The target was a YbjN domain-containing protein.

Target sequence: MPQNPTVLAQGLLNRMGLGAAGAELDAGSPVTLAVGGDRLITIMRVEDTLVLGAAFADHDGEALLREAAPQLQEIVENTPLPAAFAAGSLVLDTDSRPPRLGGHLDPEAVTTSEDVAEALGFLINLLDHTSTQLAPARHDPGRAV

Starting antibody Fv, with heavy (HC) and light (LC) chains each numbered sequentially: VH: EVQLVESGGGLIQPGGSLRLSCVVSGFPISIYSMSWIRQAPGKGLEWVSVIRTSGSTYYADSVKGRFTISRDSSQNTLYLQMNSLRAEDTAVYYCARYPRGFDAWGQGTLVTVSS VL: DIQMTQSPSPLSASVGDRVTITCQASQDISNKLNWYQQKPGKAPKLLIHDASNLHAGVPSRFSGSGSGTDFTFTISSLQPEDIATYYCQQYYDYPLTFGGGTKVEIK

All structures and binding effects described here were computed rather than measured.

If HC S54T were made, binding would probably improve, the model predicted. In CDR-H2, HC Ser54 had only grazed target Ala117 and Glu118, whereas threonine settled against Ala117. Threonine keeps the hydroxyl and adds a methyl group, which likely suited alanine's small nonpolar surface. This variant became the parent sequence.

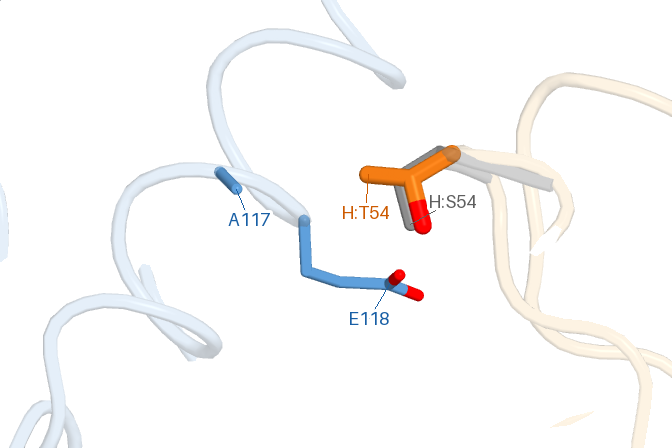
HC S54T beside target Ala117 and Glu118, with the old side chain gray, the new one orange and target residues blue. Each close-up shows one of several predicted models, with close polar atoms joined by dashes; the text counts only contacts that most of the models share.

With HC S30R, Y32L and D103G together, predicted binding suffered badly. HC Ser30 had hydrogen-bonded through its backbone to target Asn125, and HC Asp103 had brushed target Pro80. HC Tyr32 had hydrogen-bonded to the backbone of that proline while resting against target Pro80, Pro82 and Phe122. The variant could not be placed reliably, and no one change could be blamed. The parent sequence was kept.

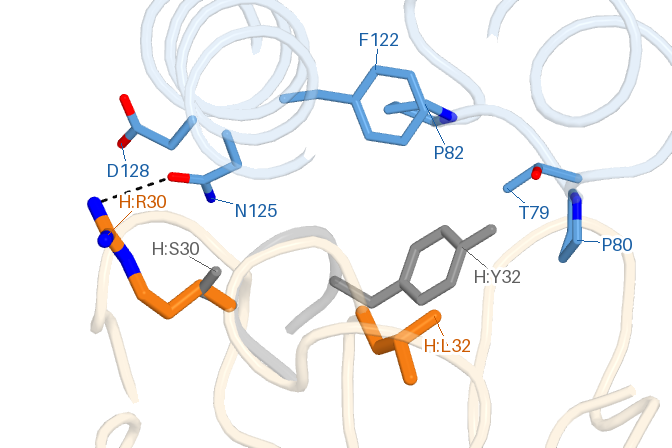
HC Y32L and S30R with target Pro80, Pro82, Phe122 and Asn125.

Variant HC Y32N, modelled against the target, showed a large loss in affinity and was discarded. No dependable structure emerged. Asparagine can form hydrogen bonds, but it was probably too short and polar to replace tyrosine's packing against the target's prolines and Phe122.

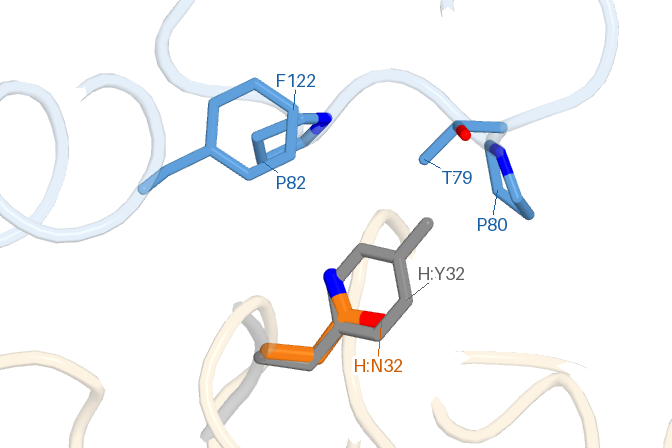
HC Y32N with target Thr79, Pro80, Pro82 and Phe122.

With LC K32F on the binder, predicted affinity decreased relative to the parent sequence. The CDR-L1 lysine had hydrogen-bonded to the backbone of target Glu108, while phenylalanine lay against target Ala109 and Thr111. A phenyl ring cannot donate that bond, and its packing apparently did not compensate. Lysine stayed.

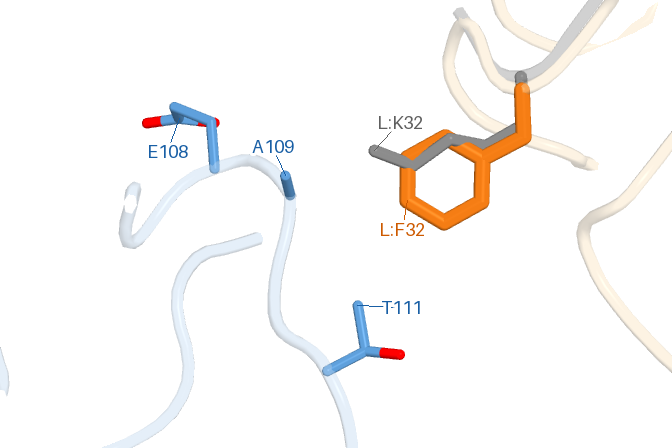
LC K32F with target Glu108, Ala109 and Thr111.

The computed effect of HC Y32M on binding was strongly negative. Methionine still met target Pro80 but gave up the hydrogen bond and the packing against target Pro82 and Phe122. Elsewhere, HC Ile31 left target Leu126 and HC Thr53 lost hydrogen bonds to target Glu118, although HC Thr54 gained one to target Glu114. Position 32 in CDR-H1 thus seemed to influence how CDR-H2 sat as well. The change was dropped.

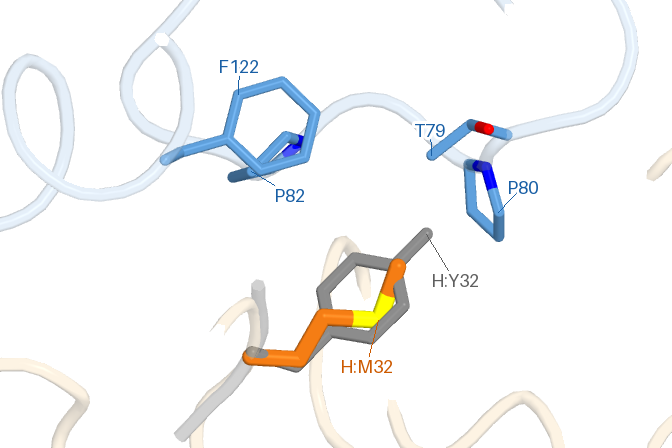
HC Y32M with target Pro80, Pro82 and Phe122.

By the model's reckoning, the variant with HC S30F, I31V and T53P was a far weaker binder than the parent sequence, which was retained. HC Ser30 had engaged target Asn125, HC Ile31 had covered target Phe122, Asn125 and Leu126, and HC Thr53 had hydrogen-bonded to target Glu118 and Asn125. Proline lacks both a hydroxyl and a backbone NH, making it a plausible culprit, but the changes were not separated and the new geometry was uncertain.

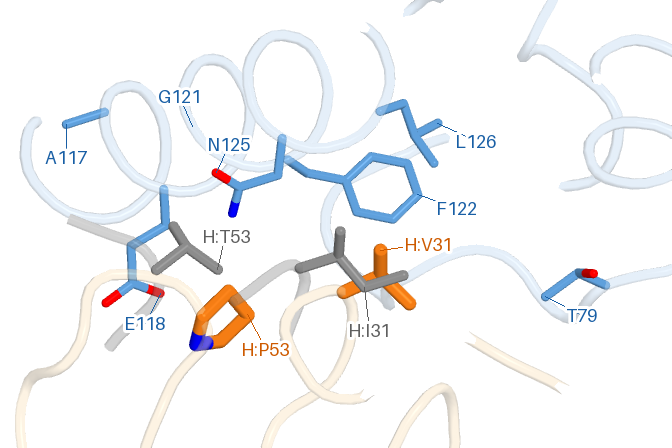
HC T53P and I31V with target Glu118, Gly121, Phe122, Asn125 and Leu126.

If HC P28L were made, binding would be expected to be severely compromised. HC Pro28 had leaned on target His129, and the leucine variant had no trustworthy placement. Both side chains are nonpolar, so proline's compact shape or its stiffening of CDR-H1 may have mattered more than hydrophobicity. Proline remained.

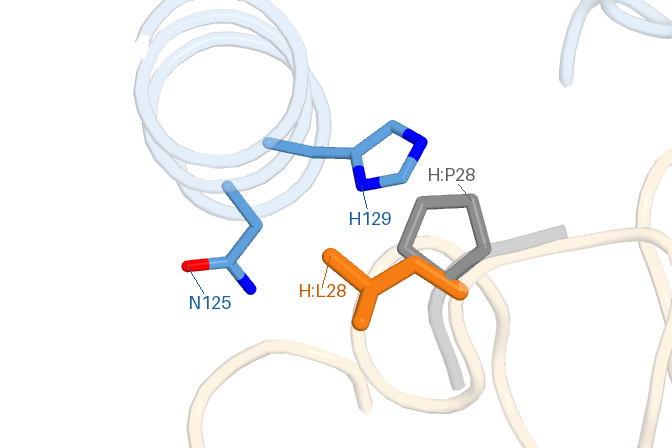
HC P28L with target Asn125 and His129.

As for HC D103M, predicted binding suffered greatly. This CDR-H3 aspartate had made only glancing contact with target Pro80, too little to explain the result, and the variant's position on the target was unresolved. Aspartate, which may have helped shape the loop, was retained.

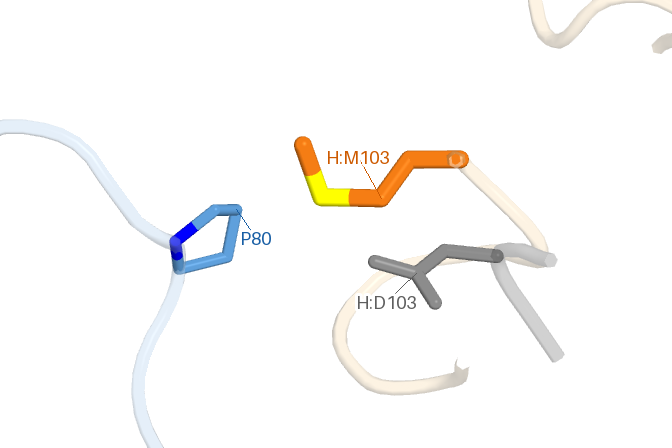
HC D103M with target Pro80.

The variant combining HC P28T, HC R52K and LC K32Y gave a large loss in computed affinity. In the parent sequence, HC Pro28 met target His129, LC Lys32 bonded to target Glu108, and HC Arg52 formed salt bridges with target Glu114, Asp115 and Glu118. Lysine preserves arginine's charge but may span such an acidic patch less well. Without a reliable structure or separate tests, the cause stayed open, and the variant was set aside.

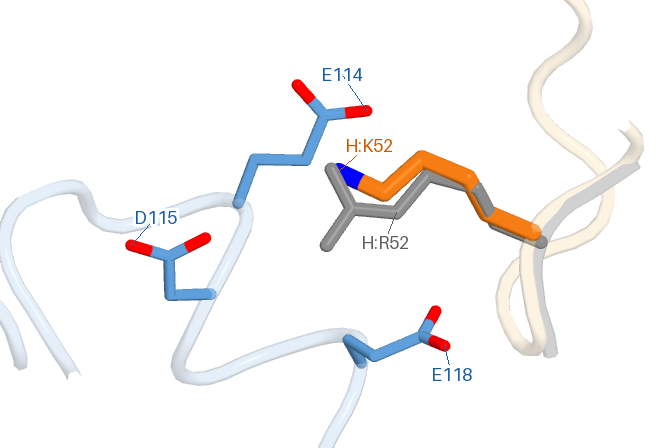
HC R52K, laid onto the parent sequence's pose, with target Glu114, Asp115 and Glu118.

With HC P28T, I31F and T54S on the binder, predicted affinity fell far below that of the parent sequence, which was kept. The variant altered the residues touching target His129 and the patch around target Phe122, and removed the methyl group added beside target Ala117. Its own contacts could not be established. Undoing a helpful change and replacing the proline could each have hurt, leaving phenylalanine's effect unknown.

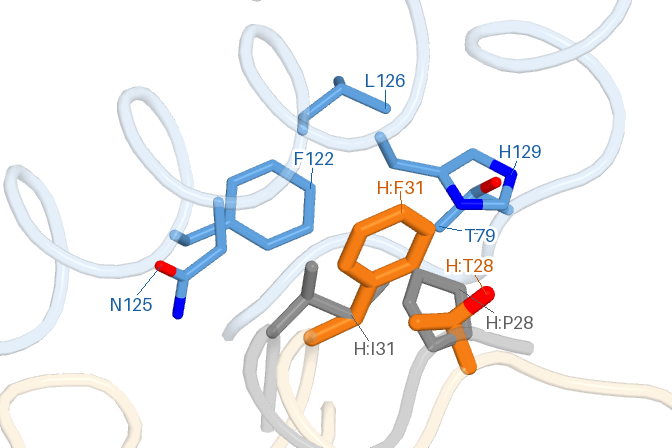
HC I31F and P28T with target Phe122, Asn125, Leu126 and His129.

The modelled effect of HC P99I on binding was positive. Isoleucine kept this CDR-H3 position against target Pro80 but lost proline's backbone hydrogen bond with target Ala83. HC Tyr32 also stopped packing against target Pro80, and HC Arg100 let go of target Pro82 and Phe85. These losses did not explain the gain, though removing proline may have let the loop relax. This variant became the parent sequence.

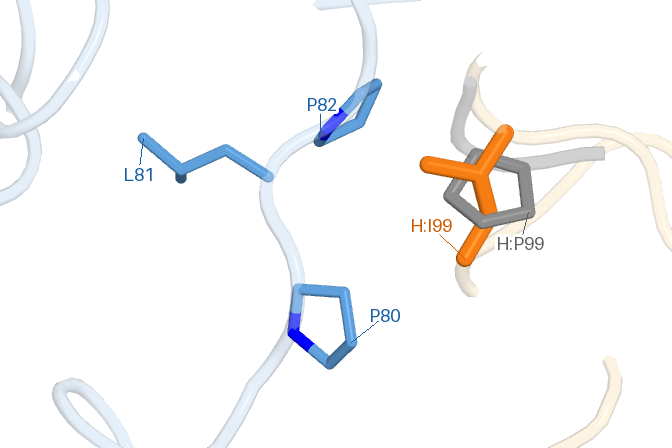
HC P99I with target Pro80, Leu81 and Pro82.

By the model's reckoning, HC S56D, HC I99M and LC K32Y together made a much weaker binder than the parent sequence. HC Ser56 had skimmed target Glu114, HC Ile99 had rested on target Pro80, and LC Lys32 had bonded to target Glu108. Aspartate near a glutamate could cause repulsion, but no credible complex was available to support that idea. None of the changes was kept.

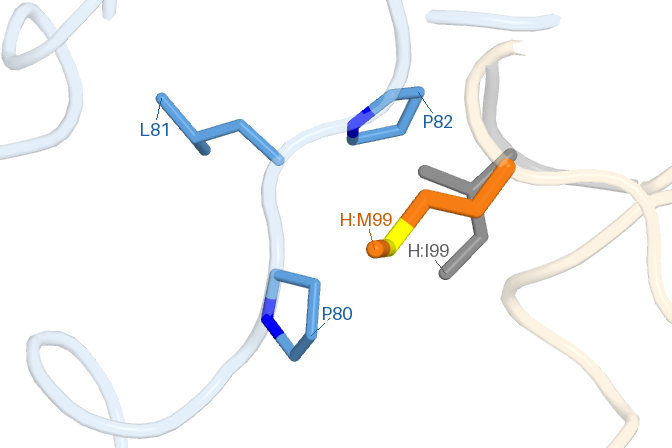
HC I99M, laid onto the parent sequence's pose, with target Pro80, Leu81 and Pro82.

If HC I31F and LC N53K were made, binding would be expected to weaken sharply. HC Ile31 had fitted against target Phe122, Asn125 and Leu126, while LC Asn53 had no consistent contact with the target. The larger ring may have been crowded in this version of CDR-H1, or the lysine may have acted indirectly. The structure was too uncertain to tell, and the pair was rejected.

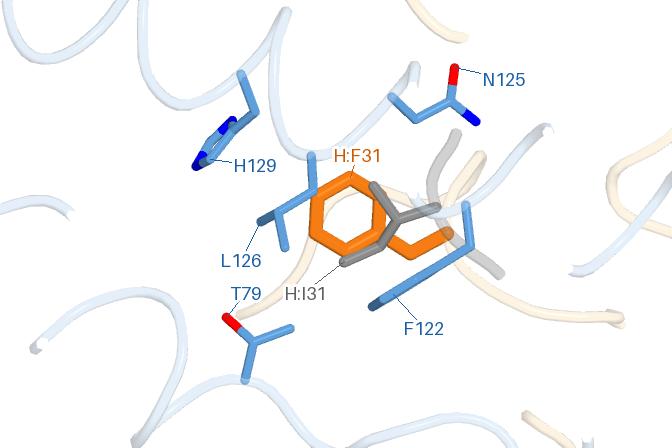
HC I31F with target Thr79, Phe122, Asn125, Leu126 and His129.

With HC S33Y and I99E, predicted binding suffered heavily. HC Ser33 had hydrogen-bonded to target Glu118, where tyrosine may have been too bulky. Glutamate put a charge where HC Ile99 had met the nonpolar ring of target Pro80. Either could have been responsible, and the variant, lacking a convincing placement, was discarded.

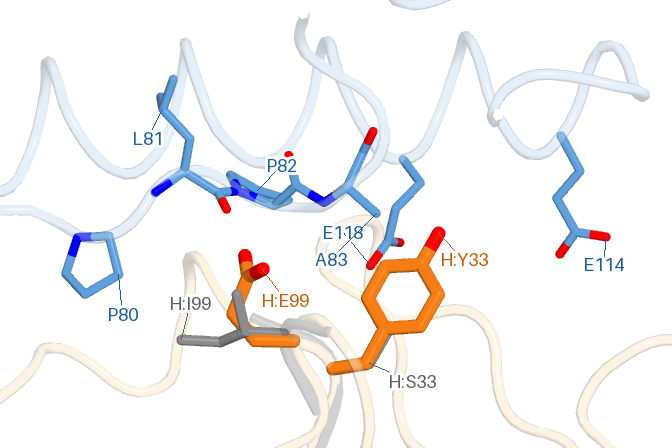
HC I99E and S33Y, laid onto the parent sequence's pose, with target Pro80, Ala83, Glu114 and Glu118.

The variant with LC Y92F and L96W, modelled against the target, showed a gain in affinity. Neither CDR-L3 position touched the target consistently, before or after. However, LC Lys32 moved its hydrogen bond from target Glu108 to Thr111 and packed there, and HC Tyr32 regained its packing against target Pro80, while HC Arg52 lost packing against target Glu114. The benefit was probably indirect, perhaps through the way the two chains fitted together. Both changes entered the parent sequence.

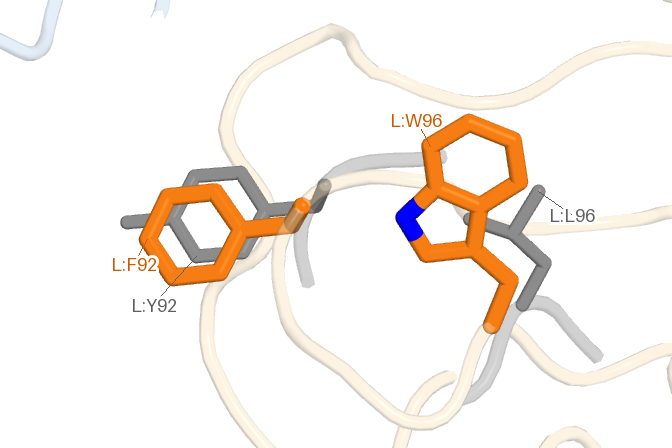
LC Y92F and L96W, with no target residue near enough to be drawn.

With HC I29V, I31F and Y32L on the binder, predicted affinity increased relative to the parent sequence. HC Phe31 kept isoleucine's contacts with target Phe122, Asn125 and Leu126 and added Thr79 and His129. HC Leu32 gave up tyrosine's hydrogen bond and its contact with target Phe122, but lay along target Pro80, Leu81 and Pro82. HC position 29 had no stable target contact in either form. Elsewhere, HC Phe27 reached target Pro80, HC Ser33 added a backbone hydrogen bond to target Glu118, and HC Arg52 shifted its packing from target Glu118 to Glu114. HC Tyr58 lost its bond to target Glu114, and LC Lys32 its packing against target Thr111.

HC I31F and Y32L had each appeared in variants that fared badly. Here the smaller neighbors may have made room for phenylalanine, though no single change could be credited. All three were kept.

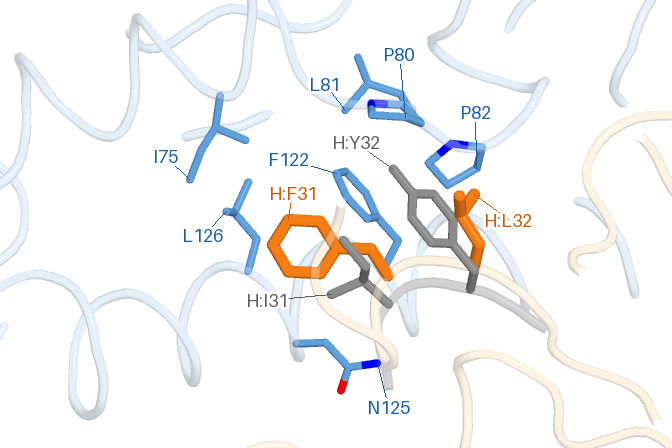
HC I31F and Y32L with target Pro80, Leu81, Pro82, Phe122, Asn125 and Leu126.

This last variant was the best overall and was predicted to bind far better than the starting antibody, with a confidently modelled interface. It carried HC I29V, I31F, Y32L, S54T and P99I, plus LC Y92F and L96W.

Final sequence: VH: EVQLVESGGGLIQPGGSLRLSCVVSGFPVSFLSMSWIRQAPGKGLEWVSVIRTTGSTYYADSVKGRFTISRDSSQNTLYLQMNSLRAEDTAVYYCARYIRGFDAWGQGTLVTVSS VL: DIQMTQSPSPLSASVGDRVTITCQASQDISNKLNWYQQKPGKAPKLLIHDASNLHAGVPSRFSGSGSGTDFTFTISSLQPEDIATYYCQQYFDYPWTFGGGTKVEIK

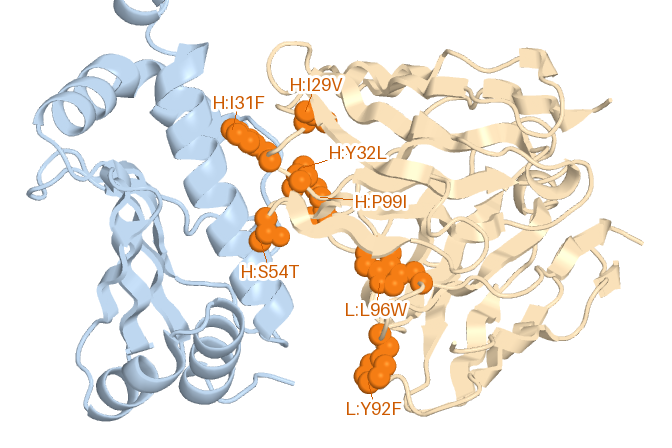
The final complex, with the target pale blue, the binder pale orange and the side chains that differ from the start as orange spheres.

Overall, the predictions favored nonpolar side chains against the target's Pro80 to Ala83 loop and its helical face from Phe122 to His129. HC Phe27, Pro28, Ile99 and the Phe31 and Leu32 pair, introduced with Val29, supplied them. The target's acidic residues called for positive charges and hydrogen-bond donors: HC Arg52, Ser33 and Thr53 with LC Tyr94 around target Glu114 and Glu118, and HC Arg100 at target Asp106. At the edges, HC Ser30 held target Asn125, threonine was preferred to serine at HC 54, and lysine to phenylalanine at LC 32.

The clearest things to avoid were asparagine or methionine at HC 32, leucine at HC 28 and methionine at HC 103. Variants that disturbed HC Ser33, Arg52 or Thr53 also did poorly, though always alongside other changes. The predictions favored preserving that polar network around target Glu118 while adjusting neighboring nonpolar side chains as a group.